The target was a BrnT family toxin from Thalassospira: MYEWDDSKNKLNAEKHGVAFEQMERFDWDTAFIIPDDRHTELRWFAIGFIGHRVYAVAFAERGDKVRIISLRKANKREQKRYSDVQT

The starting binder was a nanobody: QVQLQESGGGSVQAGGSLTLSCAASGYTDNIKAMGWFRQAPGKENEGVAAINSGIDTPTYADSVKGRFTISRDNAKDTVYLRMNSLKPEDTAIYYCASFVYDRSTGSAAVYWGQGTQVTVSS

Predicted complex (target, then binder):
């Protein structure tokens, strides 16, 4: 399932107004999942719904769990990208 | 529950081409995305390309756009990475990865292949 660093969750909630616990409501069935193309830790990026809003989540694999790195409302470019790939 | 097997790696001269394949087996019905990562010597991992189930538009790293093409054979649960105009900088171990989500259990997981070496000589 999900895991995260509690300190990162607190910082994410302060910065973005959303806690990592909201990932329980994230819709993976309609998500757009993208590998990170930077020279960083191995991670994925997904754009998808929580409720009726589109969010962006950065995550990595850790054992049999998905480690949440950041979660925020999708910006305008990301919303358009998500809309453009949905048919 | 998903096994991934890469093939197609090898050595080529700069400007050459290779095609990698990744065959998924096991419980493949819940695969939501398949793609490729690579790790060059002394560098961190880099996402290369991916294709999402039910979405026709693939994604690519900026460093490979226009040179690499990812495609999928839906009948075989296999993805391909056609790599053209290869550069020495493309030298890396290439890993296939799959993201799996089972809605009935709420379970998410990532599965990895063992990697295939691509070496591009100048």

Every structure and binding effect here was computed, and would need confirming by experiment.

Trial 1 was A33->K + T59->Y + Y101->Q + R103->Y. The binder's A33, in CDR1, touched target I33, and T59, in CDR2, touched target F32 and I34. In CDR3, Y101 lay against target W28 and R103 formed a salt bridge with target D29. With these changes, the binder likely ranked far below the baseline, our starting design. No reliable pose emerged, so contacts could not explain why.

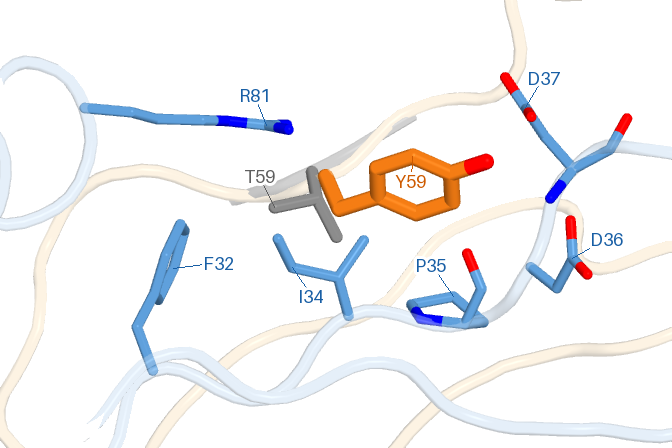
T59->Y near target F32 and I34, with the variant laid onto the earlier pose, the old side chain gray, the new one orange and target residues blue. Dashes in these pictures mark polar contacts in a single prediction; the description keeps to bonds found in a majority of the models.

Trial 2 was N52->I + A108->G. In CDR2, N52 touched target F32 and I33 and hydrogen-bonded to the latter's backbone; A108, in CDR3, grazed target D64 and V66. Versus the baseline, this variant was probably a much weaker binder. Its placement was uncertain, though isoleucine's inability to make that side-chain hydrogen bond may have mattered.

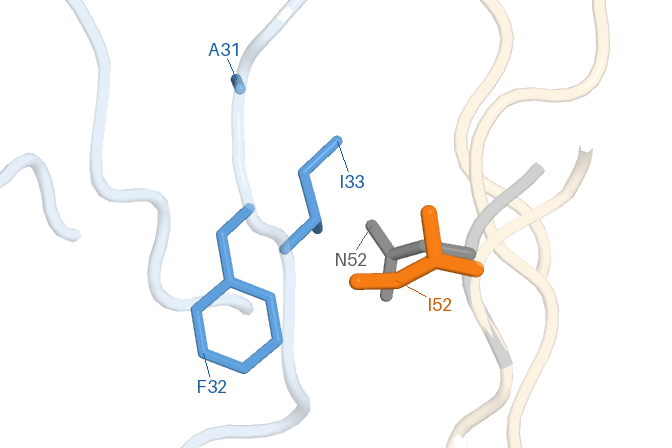
N52->I beside target A31, F32 and I33.

Trial 3, A33->I + N52->A, replaced two residues that met target I33. The predicted hold was about the same, neither tighter nor looser. The pose shifted, however: the new isoleucine met target W44 and F59, and the alanine met target I33 and W44. Perhaps this hydrophobic packing offset the lost hydrogen bond.

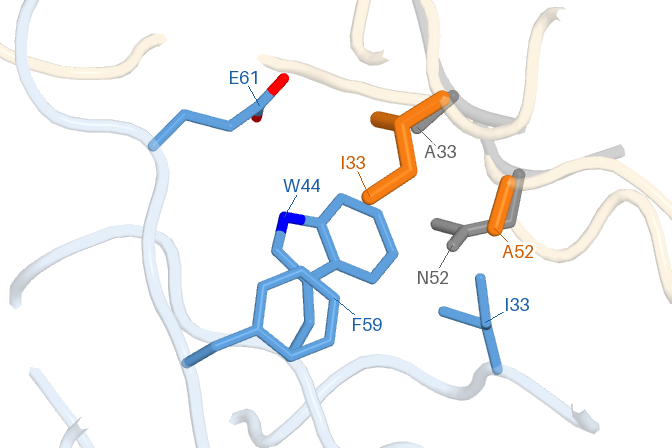
A33->I + N52->A near target I33, W44 and F59, with the old binder laid onto the new pose.

Trial 4 was I55->M + Y101->W. In CDR2, I55 rested on target F32 and V85, while Y101 met target W28. Predicted binding was on par with the baseline. Both replacements kept those partners, suggesting room for other large hydrophobic groups, although binder T57 lost touch with target V85.

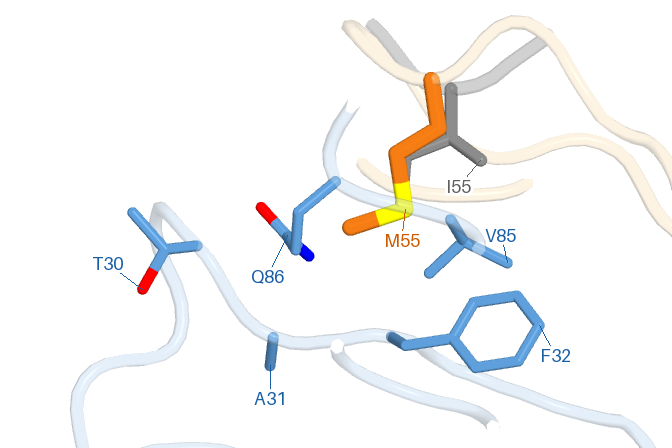
I55->M beside target F32 and V85.

Trial 5, I55->V + R103->L, altered the contact with target F32 and V85 and the arginine paired with target D29. The binder likely ranked below the baseline. The shorter valine no longer reached F32, leucine touched D29 without a salt bridge, and binder T57 again left V85. Lost reach, lost charge or both could have been responsible.

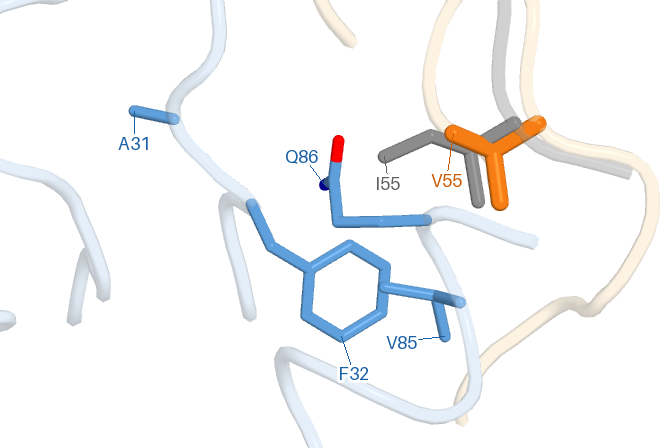
I55->V near target F32 and V85.

Trial 6 was A33->G + N52->K + I55->Y + G106->S. The first three residues together covered target F32, I33 and V85; G106, in CDR3, brushed target M1. Versus the baseline, this variant was probably far weaker. It could not be placed reliably, leaving the cause open.

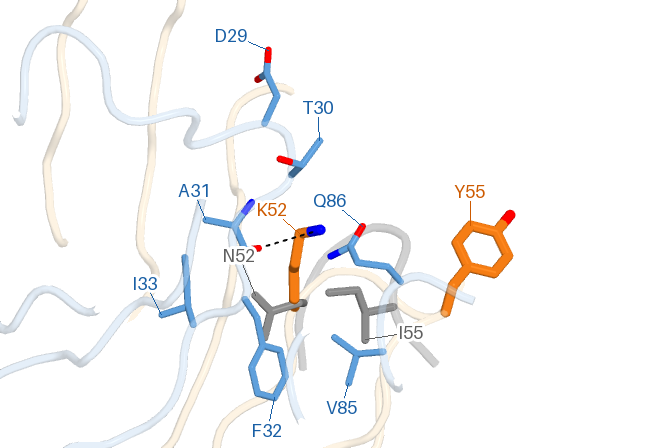
N52->K + I55->Y near target F32, I33 and V85.

Trial 7 was T57->V + Y101->F. T57, in CDR2, touched target V85, and Y101 touched target W28. The computed hold was essentially unchanged. Both contacts survived, and binder A108 settled against target V66. Apparently neither hydroxyl group was essential.

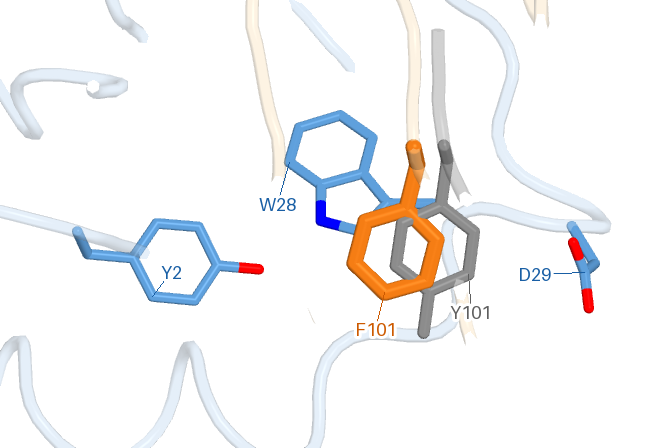
Y101->F beside target Y2, W28 and D29.

Trial 8 was N52->I + Y101->R + A108->I + V110->L. N52 bonded to the target's I33 backbone, Y101 met target W28, A108 grazed target D64 and V66, and V110, in CDR3, touched target W44 and E61. Predicted binding was far worse than the baseline's. Yet R101 paired with target D29, I108 reached target W28 and V66, and L110 added target F59 and A60. Losses may have outweighed those gains: the backbone hydrogen bond, binder K32's salt bridge with target D29, and packing by binder A33 and T57.

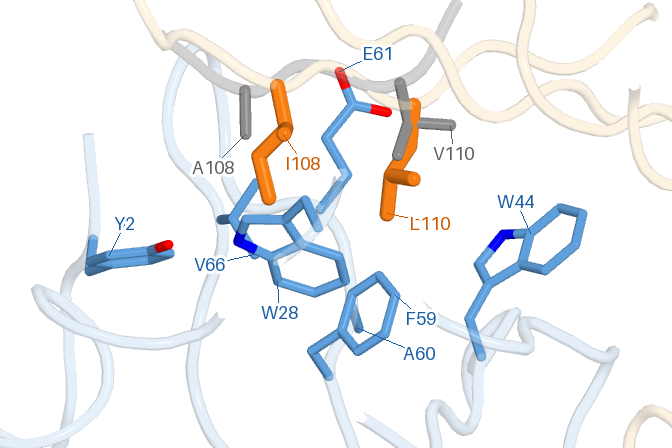
A108->I + V110->L among target W28, W44, F59 and V66.

Trial 9 was A33->V + N52->I + S107->Q + A108->P. A33 and N52 met target I33, S107 in CDR3 had no steady partner, and A108 skimmed target D64 and V66. With these changes, the binder likely ranked below the baseline. Q107 hydrogen-bonded to the target's M1 backbone, and P108 met target Y2, W28 and V66. But I52 kept only target F32, which binder I55 lost. Again, the missing hydrogen bond at position 52 was a plausible cost.

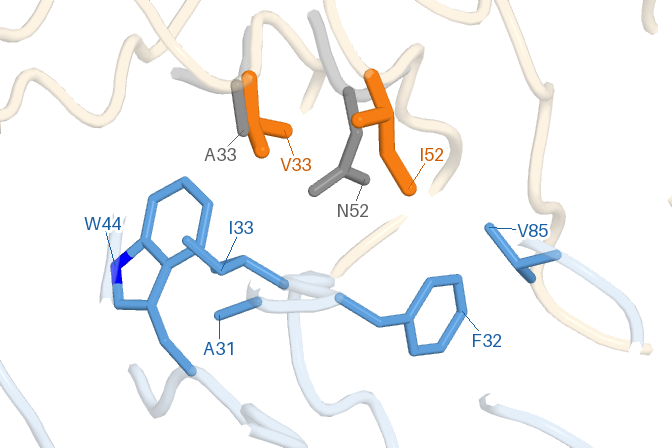
A33->V + N52->I near target F32, I33 and W44.

Trial 10, A33->V + N52->Q, changed the alanine touching target I33 and the asparagine bonded to its backbone. Versus the baseline, this variant was probably the stronger binder, and it became the new baseline. Q52 hydrogen-bonded to the backbones of target A31 and I33, while V33 touched target I33 and W44. Binder K32 traded its salt bridge with target D29 for a bond to that residue's backbone. The longer amide and added hydrophobic bulk may both have helped; neither was tested alone.

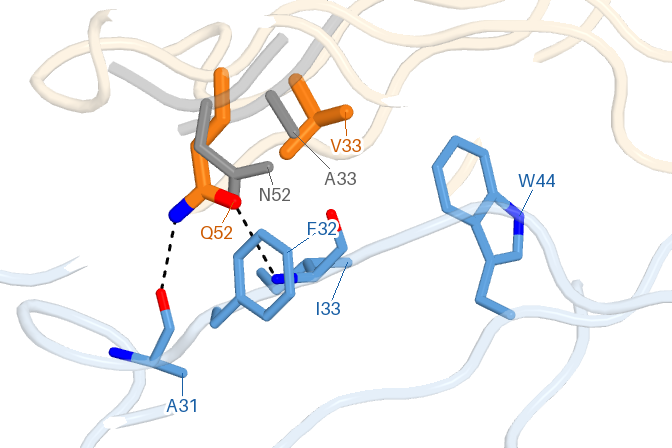
A33->V + N52->Q with target A31, I33 and W44.

Trial 11 was G106->V + V110->I. G106 brushed target M1, and V110 now lay against target W44, F59 and E61. The modelled hold was neither clearly tighter nor looser. V106 still only brushed M1, and I110 added target A60, seemingly too little to matter in this pairing.

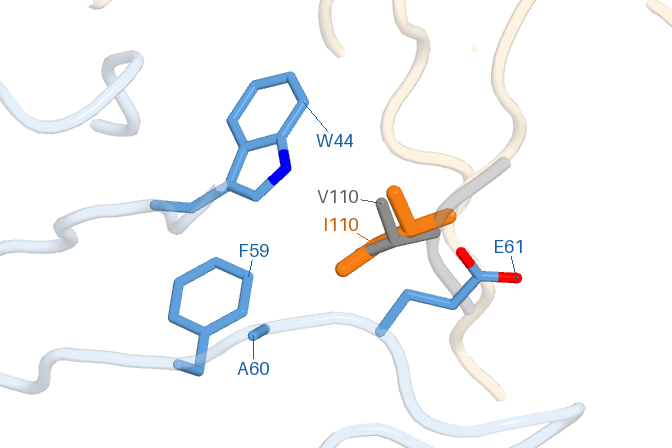
V110->I beside target W44, F59, A60 and E61.

Trial 12, I55->E + R103->F, replaced the isoleucine on target F32 and V85 and the arginine bridging to target D29. Binding was predicted to be far worse than the baseline's. Both new residues made only glancing contact, and binder Q52 lost its bond to target A31. Putting charge on a hydrophobic patch while removing it from a salt bridge likely mismatched both sites.

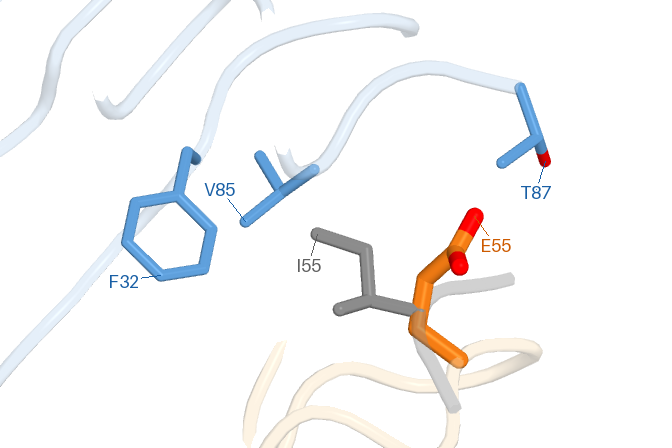
I55->E near target F32, V85 and T87.

Trial 13 was I55->F + F99->Y. I55 touched target F32 and V85; F99, in CDR3, sat among target W28, I33 and F59. The binder likely ranked far below the baseline. No dependable pose emerged, so a buried hydroxyl at 99 or crowding at 55 remained guesses.

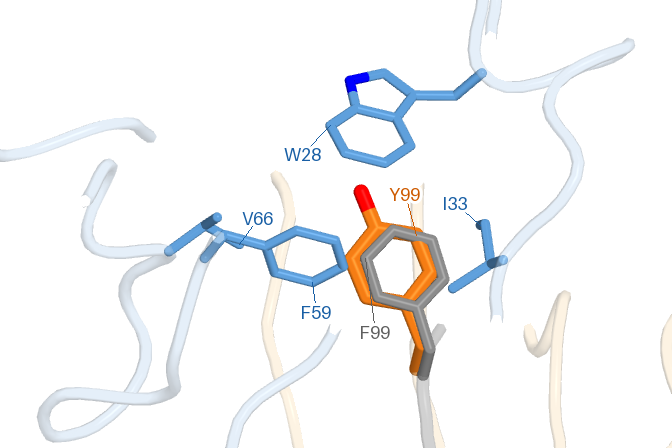
F99->Y among target W28, I33 and F59.

Trial 14 was T59->L + R103->D. T59 touched target F32 and I34, and R103 paired with target D29. Versus the baseline, this variant was probably much weaker. L59 kept only I34, while D103 put a negative charge beside D29. Repulsion plausibly contributed, alongside lost packing.

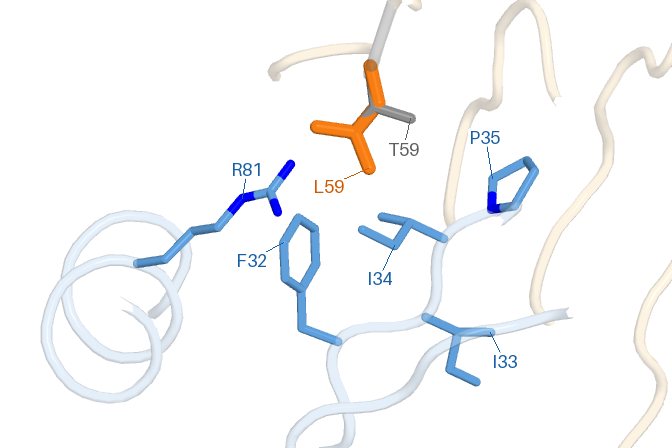
T59->L beside target F32 and I34.

Trial 15 was A109->S + V110->I. In CDR3, A109 grazed target V66, and V110 met target W44, F59 and E61. The predicted hold was tighter, and both changes joined the baseline. S109 had no steady partner, I110 added target A60, and binder F99 gained target W44. Because V110->I had brought no gain alongside G106->V, isoleucine alone could not be credited; serine may have acted indirectly.

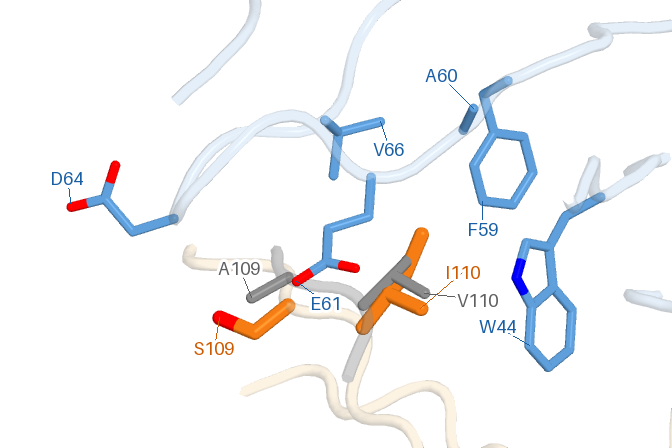
A109->S + V110->I near target W44, F59, A60 and V66.

Trial 16 was D29->S + V33->Y + Y101->W + S107->I. The binder's own D29, in CDR1, had no steady partner. V33 touched target I33 and W44, Y101 met target W28 and D29, and S107 brushed target M1. Predicted binding was better than the baseline's, and all four changes were kept. Y33 added target P35, W101 stayed on target W28, and S29 and I107 made little or no contact. Binder K32 also gained a bond to the target's A31 backbone. Tyrosine's broader surface may have helped, though its effect was not isolated.

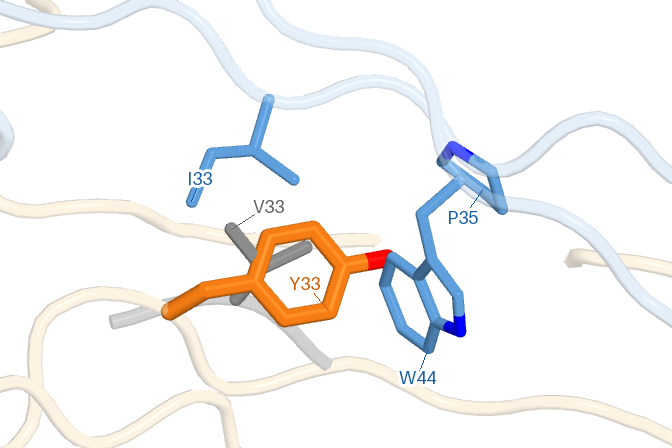
V33->Y beside target I33, P35 and W44.

That design was the best overall, predicted to bind far better than the start. It carried D29->S + A33->Y + N52->Q + Y101->W + S107->I + A109->S + V110->I.

Its sequence was: QVQLQESGGGSVQAGGSLTLSCAASGYTSNIKYMGWFRQAPGKENEGVAAIQSGIDTPTYADSVKGRFTISRDNAKDTVYLRMNSLKPEDTAIYYCASFVWDRSTGIASIYWGQGTQVTVSS

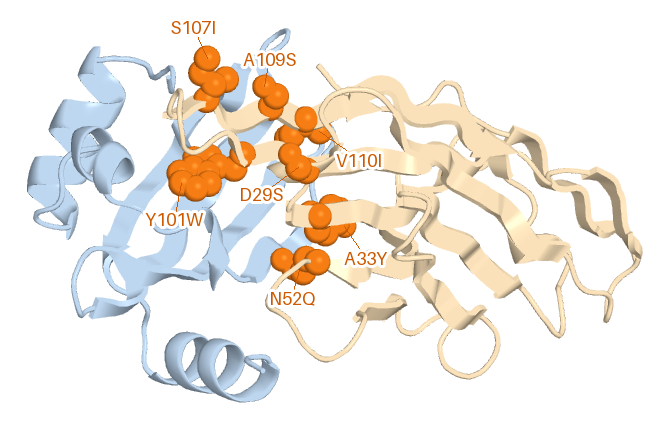
The final complex, with the target pale blue, the binder pale orange and side chains differing from the start as orange spheres.

So what did this target want? The predictions favored hydrophobic cover for its strands and nearby helical residues: binder Y33 on target I33, P35 and W44, F99 among target W28, I33 and F59, and an aromatic ring at 101 against W28. They accepted valine or isoleucine at 110 against target W44, and isoleucine or methionine at 55 spanning target F32 and V85. The binder's framework F37 and W112, never varied, covered target L42.

Around that packing, the predictions favored an amide at binder position 52 bonding to the target's backbone, and arginine at 103 facing target D29. They disfavored designs with isoleucine or lysine at 52, a shorter, charged or aromatic residue at 55, tyrosine at 99, or no positive charge at 103, though each came with other changes. Extra contacts alone did not ensure better predicted binding, particularly when those polar links were lost.